# Side-chain swaps in a nanobody designed against YgiN

The target is the quinol monooxygenase YgiN from Thermoactinomycetaceae, and the sequence used here may represent one domain of it.

Target sequence: MNTHFGMYVKFTSHKGKRDLLVKELLTAAKNLQSIEGCLLYIINSSSSDENTVWVTEVWESPEAHKASLLLEESKAAIERAKNLIISVESIELSTIGGKGL

The binder is a nanobody (VHH) of 120 residues.

Starting design: EVQLVESGGGLVQPGGSLRLSCAASGFTFRLYAMAWFRQAPGKEREFVAESKTPRRIKYGASVVGRFTMSRDDSKNTVYLQMNSLRAEDTAVYYCAAGEIGGDSNDPDYWGQGTLVTVSS

Residues are numbered sequentially along each chain, not by an antibody scheme. The site on the target comprises a strand from Ile86 to Glu92, the loop residue Ile85, and the helical residues Ile78, Glu79 and Lys82. In the starting design, the binder's CDR2 runs along the strand and forms backbone hydrogen bonds with it, while framework residues meet the strand's beginning and the helix.

Every structure and outcome below is computed, and none rests on a binding measurement. Each variant is made from, and compared with, the best design so far, called the parent.

## 1. Arg56His

Arg56, in the binder's CDR2, forms a salt bridge with target Glu89 and rests against target Ile91. With histidine in its place, predicted affinity rises sharply, and the variant becomes the parent.

His56 hydrogen-bonds to Glu89 and lies against both Glu89 and Ile91. The binder's Lys52 gains a salt bridge to Glu89, although its Glu50 also comes close to that like charge. A compact polar ring probably fits here better than a long, flexible arginine, and may leave room for Lys52.

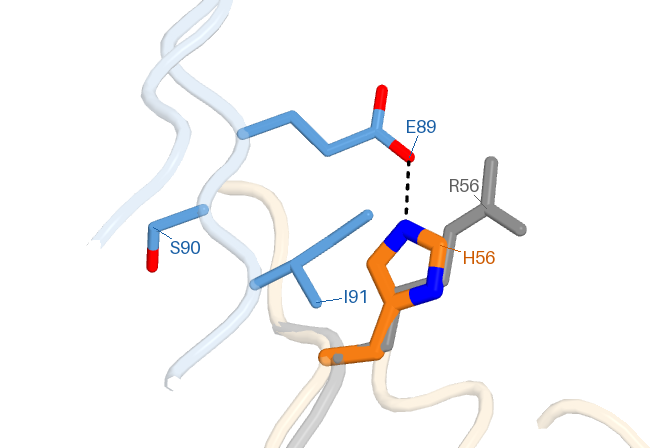
Arg56His beside target Glu89, Ser90 and Ile91, with the old side chain in gray, the new one in orange and the target's residues in blue. Dashes in these pictures mark polar contacts in a single prediction; some don't hold up in repeat predictions, and the text doesn't count them.

## 2. Ile57Val

The neighboring CDR2 residue, Ile57, hydrogen-bonds through its backbone to target Ser90. Shortening it to valine leaves predicted affinity about the same, and the parent stands.

The backbone bond persists, which may explain the tolerance. A new salt bridge between binder Arg55 and target Glu92 brings no evident benefit.

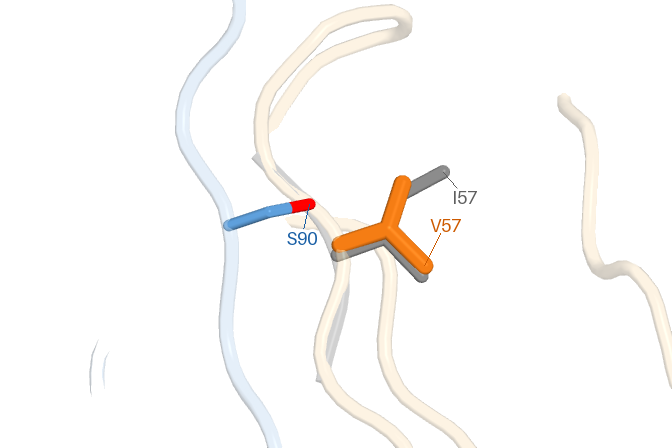
Ile57Val with target Ser90.

## 3. Tyr59Arg

Further along CDR2, Tyr59 makes a backbone hydrogen bond with target Val88. The swap to arginine has little effect on the modelled interface and is not kept.

Arg59 makes the same bond, and binder Glu50 is no longer close to target Glu89. The aromatic ring appears dispensable for a contact made by the main chain.

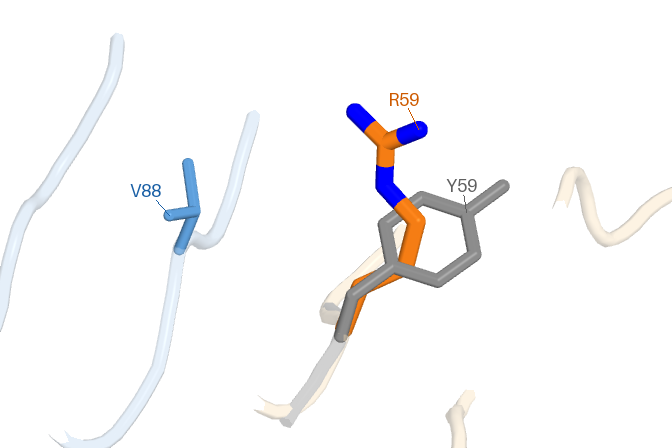
Tyr59Arg with target Val88.

## 4. Arg55Asp

The binder's Arg55 lies against target Glu92 and shares a backbone hydrogen bond with it. Aspartate reverses the charge, and the result is a predicted gain. This variant becomes the parent.

Asp55 keeps both contacts but places a negative charge near the glutamate, which would ordinarily be unfavorable. The contacts do not explain the gain, though a short side chain may suit the local shape of CDR2.

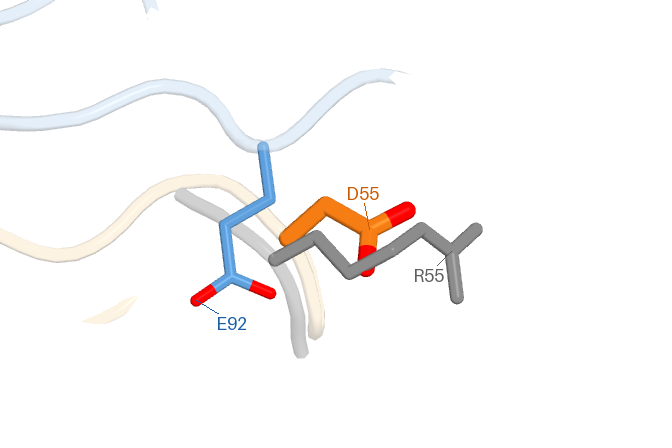
Arg55Asp with target Glu92.

## 5. Lys52Ile and Asp55Asn

Two CDR2 residues change together: Lys52, which forms a salt bridge with target Glu89, and Asp55, which touches target Glu92 and bonds to its backbone. The modelled interface deteriorates, so neither swap is carried forward.

Ile52 only grazes Glu89, while Asn55 retains the contacts with Glu92 without the clash of charges. Losing the lysine's charge is a plausible cause, but this variant alone cannot separate the swaps.

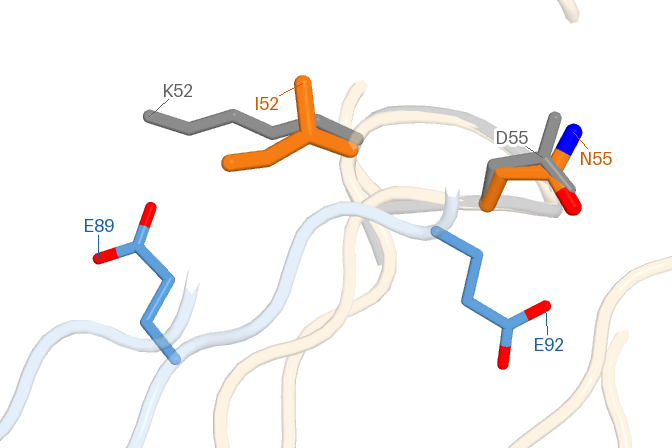
Lys52Ile and Asp55Asn with target Glu89 and Glu92.

## 6. Tyr59Gly

Glycine removes the side chain of binder Tyr59, whose backbone pairs with target Val88. Predicted affinity falls steeply, and the parent is retained.

The bond to Val88 survives, but the salt bridge from binder Lys52 to target Glu89 disappears. Since arginine is tolerated here, the likely problem is glycine's flexibility, which makes an extended strand harder to hold in shape.

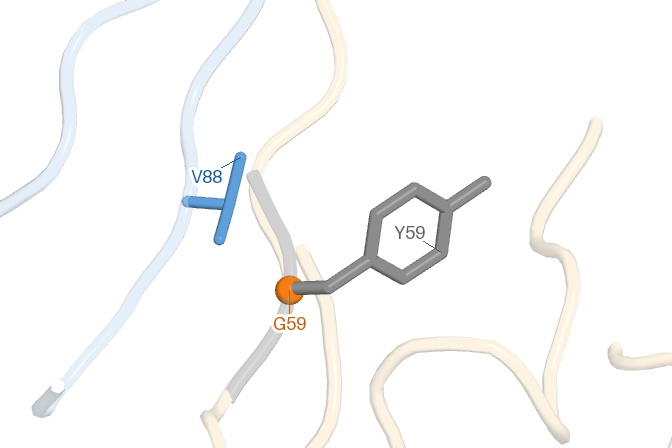
Tyr59Gly with target Val88.

## 7. His56Phe

The binder's His56 hydrogen-bonds to target Glu89 and sits against it and Ile91. Phenylalanine brings a large predicted loss, so histidine stays.

Phe56 touches only Ile91, and its ring cannot donate a hydrogen bond to a carboxylate. Binder Lys52 loses its bridge to Glu89, and framework residues Val64 and Arg66 draw away from target Lys82. Histidine's advantage thus seems to combine polarity with compact shape.

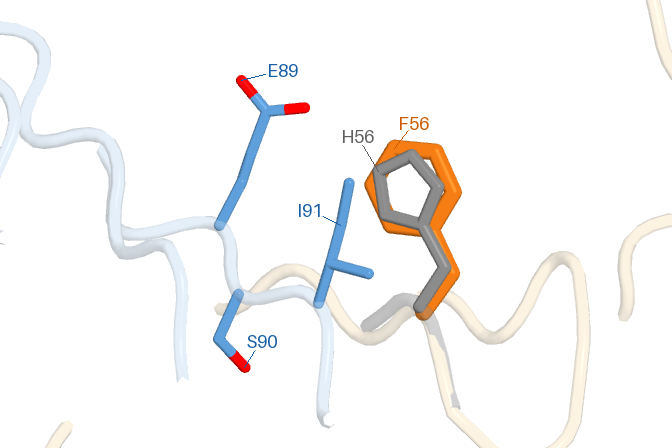
His56Phe with target Glu89, Ser90 and Ile91.

## 8. Lys58Trp

Lys58, in CDR2, lies across target Ser87 and Glu89. When tryptophan replaces it, the modelled interface deteriorates severely, and the variant is set aside.

The complex cannot be placed reliably, so no new contacts can be described. The bulky, rigid ring may not fit where a slender lysine does.

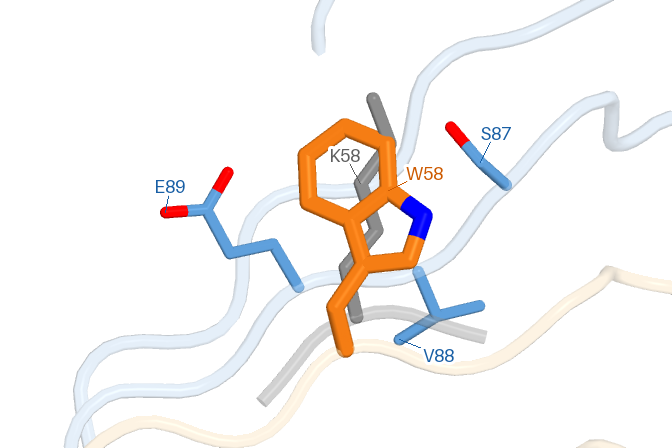
Lys58Trp with target Ser87, Val88 and Glu89.

## 9. Asp55Asn

This swap, now made alone, neutralizes binder Asp55 where it touches target Glu92 and bonds to its backbone. Predicted affinity is essentially unchanged, and the parent keeps aspartate.

Asn55 preserves both contacts, so a short side chain seems to serve with or without a charge. The result also points to Lys52Ile as the source of the loss in variant 5.

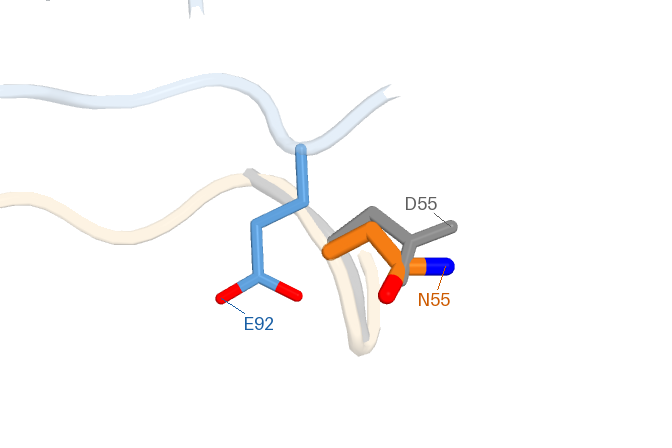
Asp55Asn with target Glu92.

## 10. Lys58Thr

Threonine, short and branched, replaces the binder lysine that spans target Ser87 and Glu89. A predicted loss follows, and Lys58 is retained.

Thr58 still touches Glu89 but no longer reaches Ser87, and the bridge from binder Lys52 to Glu89 is gone. Lysine probably contributes both reach and a positive charge near an acidic surface.

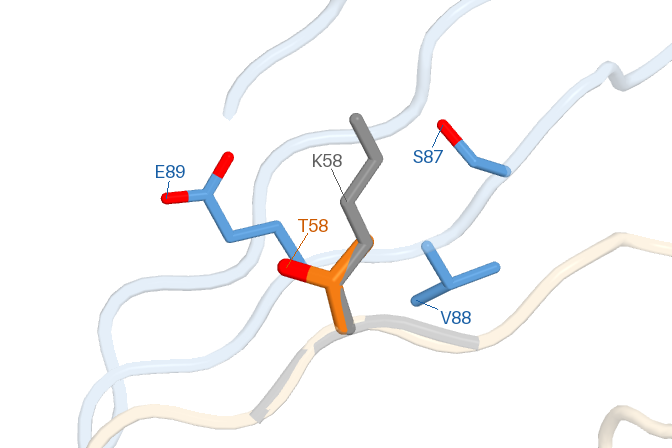
Lys58Thr with target Ser87, Val88 and Glu89.

## 11. Lys58Leu

Leucine puts a purely hydrophobic side chain in place of binder Lys58, over target Ser87 and Glu89. Predicted affinity falls markedly, and the swap is discarded.

Leu58 contacts only Glu89. Binder Lys52 again loses its salt bridge, and binder Val64 parts from target Lys82. Hydrocarbon alone appears a poor match for this polar patch, and all three replacements lack lysine's charge and flexible length.

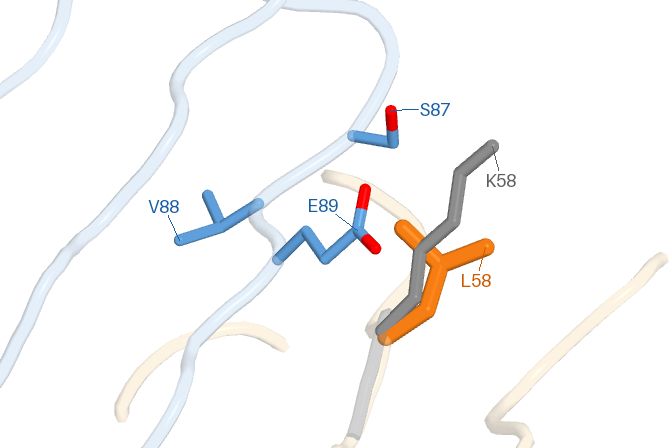
Lys58Leu with target Ser87, Val88 and Glu89.

## 12. Tyr59Val

Valine takes the place of binder Tyr59, the backbone partner of target Val88. The modelled interface neither improves nor deteriorates appreciably, leaving the parent in place.

The backbone bond is intact. Valine is small but favors strands, which supports the inference that glycine's cost comes from flexibility more than from lost bulk.

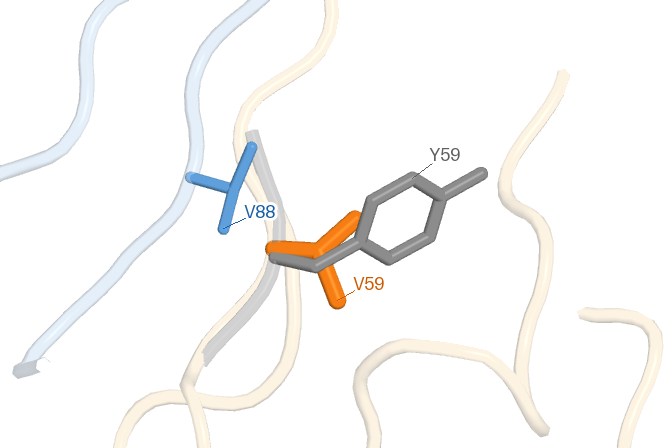
Tyr59Val with target Val88.

## 13. Ile57Ser and Tyr59Asn

Small polar residues replace binder Ile57 and Tyr59, whose backbones bond to target Ser90 and Val88, respectively. There is no clear predicted gain or loss, and the pair is not adopted.

Both backbone bonds remain, and Ser57 adds a hydrogen bond to Ser90, while binder Lys52 loses its bridge to target Glu89. These changes may offset each other, or each may matter little.

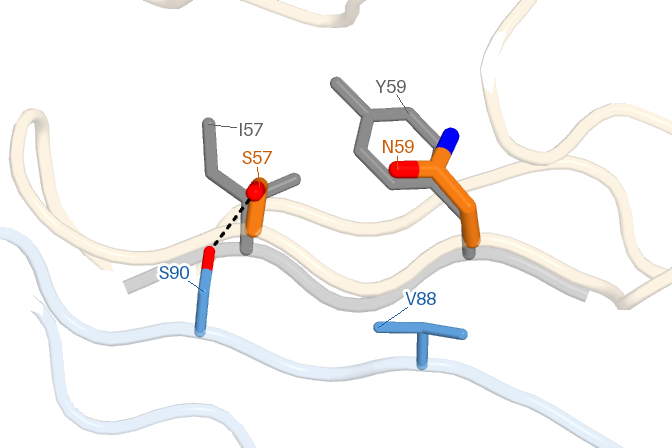
Ile57Ser and Tyr59Asn with target Val88 and Ser90.

## 14. Ile57Leu

Binder Ile57, paired through its backbone with target Ser90, becomes its isomer leucine. Predicted affinity holds steady, and the parent is unchanged.

Leu57 keeps the backbone bond. The bridge between binder Lys52 and target Glu89 vanishes without evident cost, so its absence is unlikely to explain the earlier losses by itself.

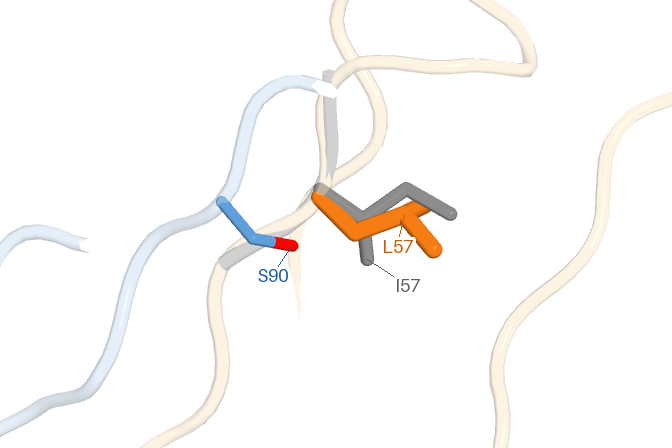
Ile57Leu with target Ser90.

## 15. Ile57Thr and Tyr59Phe

Threonine replaces binder Ile57 and phenylalanine replaces Tyr59, at the backbone contacts with target Ser90 and Val88. The modelled interface improves, and both swaps pass into the new parent.

The backbone bonds persist and Thr57 gains a hydrogen bond to Ser90, although binder Lys52 loses its bridge to target Glu89. Threonine offers a hydroxyl together with strand-favoring branching, and phenylalanine also suits a strand. Either or both may account for the gain, since neither swap is tested alone.

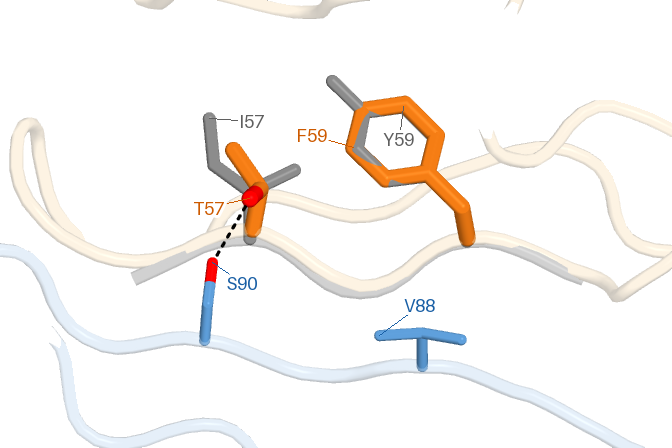
Ile57Thr and Tyr59Phe with target Val88 and Ser90.

## 16. Thr57Phe

The binder's Thr57 hydrogen-bonds to target Ser90 in addition to their backbone pairing. With phenylalanine there, predicted affinity stays level, and threonine remains in the parent.

Phe57 keeps the backbone bond, loses the extra one and leans against target Glu92. The new contact may compensate, or the hydroxyl may contribute little.

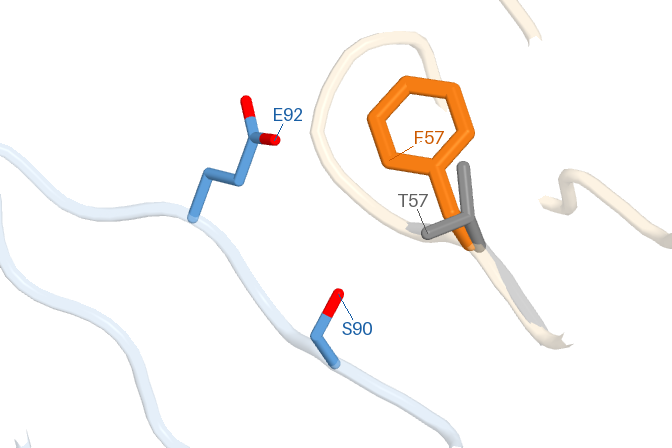
Thr57Phe with target Ser90 and Glu92.

## 17. Asp55Arg and His56Arg

Both binder positions revert to arginine. In the parent, Asp55 bonds to the backbone of target Glu92, and His56 lies against target Glu89 and hydrogen-bonds to it. The outcome is a large predicted loss, and the parent is kept.

Arg55 retains the backbone bond, touches Glu92 and forms a salt bridge with it. Arg56 bridges to Glu89 and touches target Ile91. The loss agrees with the separate gains in variants 1 and 4, and suggests that fit matters more here than pairing opposite charges.

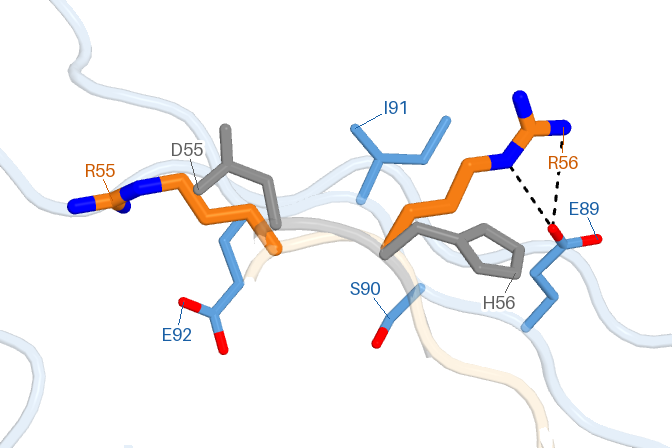
Asp55Arg and His56Arg with target Glu89, Ser90, Ile91 and Glu92.

## The best design

Variant 15 is the best overall, carrying Arg55Asp, Arg56His, Ile57Thr and Tyr59Phe. Its predicted affinity is far higher than that of the starting design, and its interface is modelled with confidence.

Final design: EVQLVESGGGLVQPGGSLRLSCAASGFTFRLYAMAWFRQAPGKEREFVAESKTPDHTKFGASVVGRFTMSRDDSKNTVYLQMNSLRAEDTAVYYCAAGEIGGDSNDPDYWGQGTLVTVSS

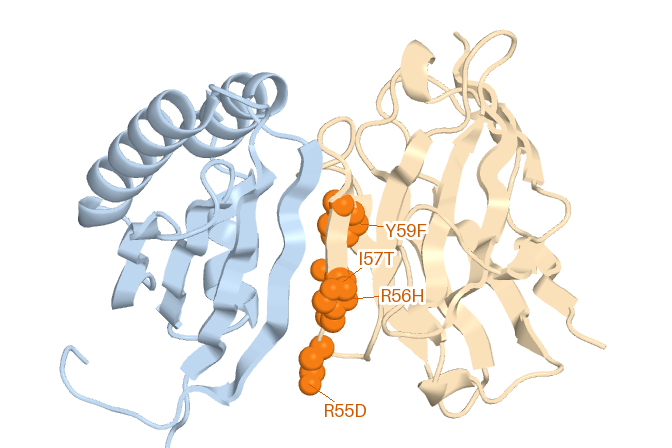
The whole final complex, with the target in pale blue, the binder in pale orange and the side chains that differ from the start as orange spheres.

## What this target wants from a binder

The predictions favor a CDR2 that pairs with the target's strand, with binder positions 55, 57 and 59 making backbone bonds to Glu92, Ser90 and Val88. Position 55 does best with a short aspartate or asparagine. Positions 57 and 59 accept varied side chains, with threonine and phenylalanine favored as a pair.

The side chains facing target Glu89 are more constrained. The predictions favor a compact hydrogen-bonding histidine at binder position 56 and a long, positive lysine at 58, which also reaches target Ser87. Binder Lys52 is preferred to isoleucine, although its salt bridge is dispensable. In the framework, Ala61 meets target Ile85 and Ile86, Val64 touches target Lys82 and Val88, and Arg86 bridges to target Glu79, but no swap tests these positions.

The choices to avoid in the binder are glycine at 59, phenylalanine at 56, and tryptophan, leucine or threonine at 58. Arginine at 55 or 56 is also disfavored in the predictions, however attractive the target's glutamates make it look.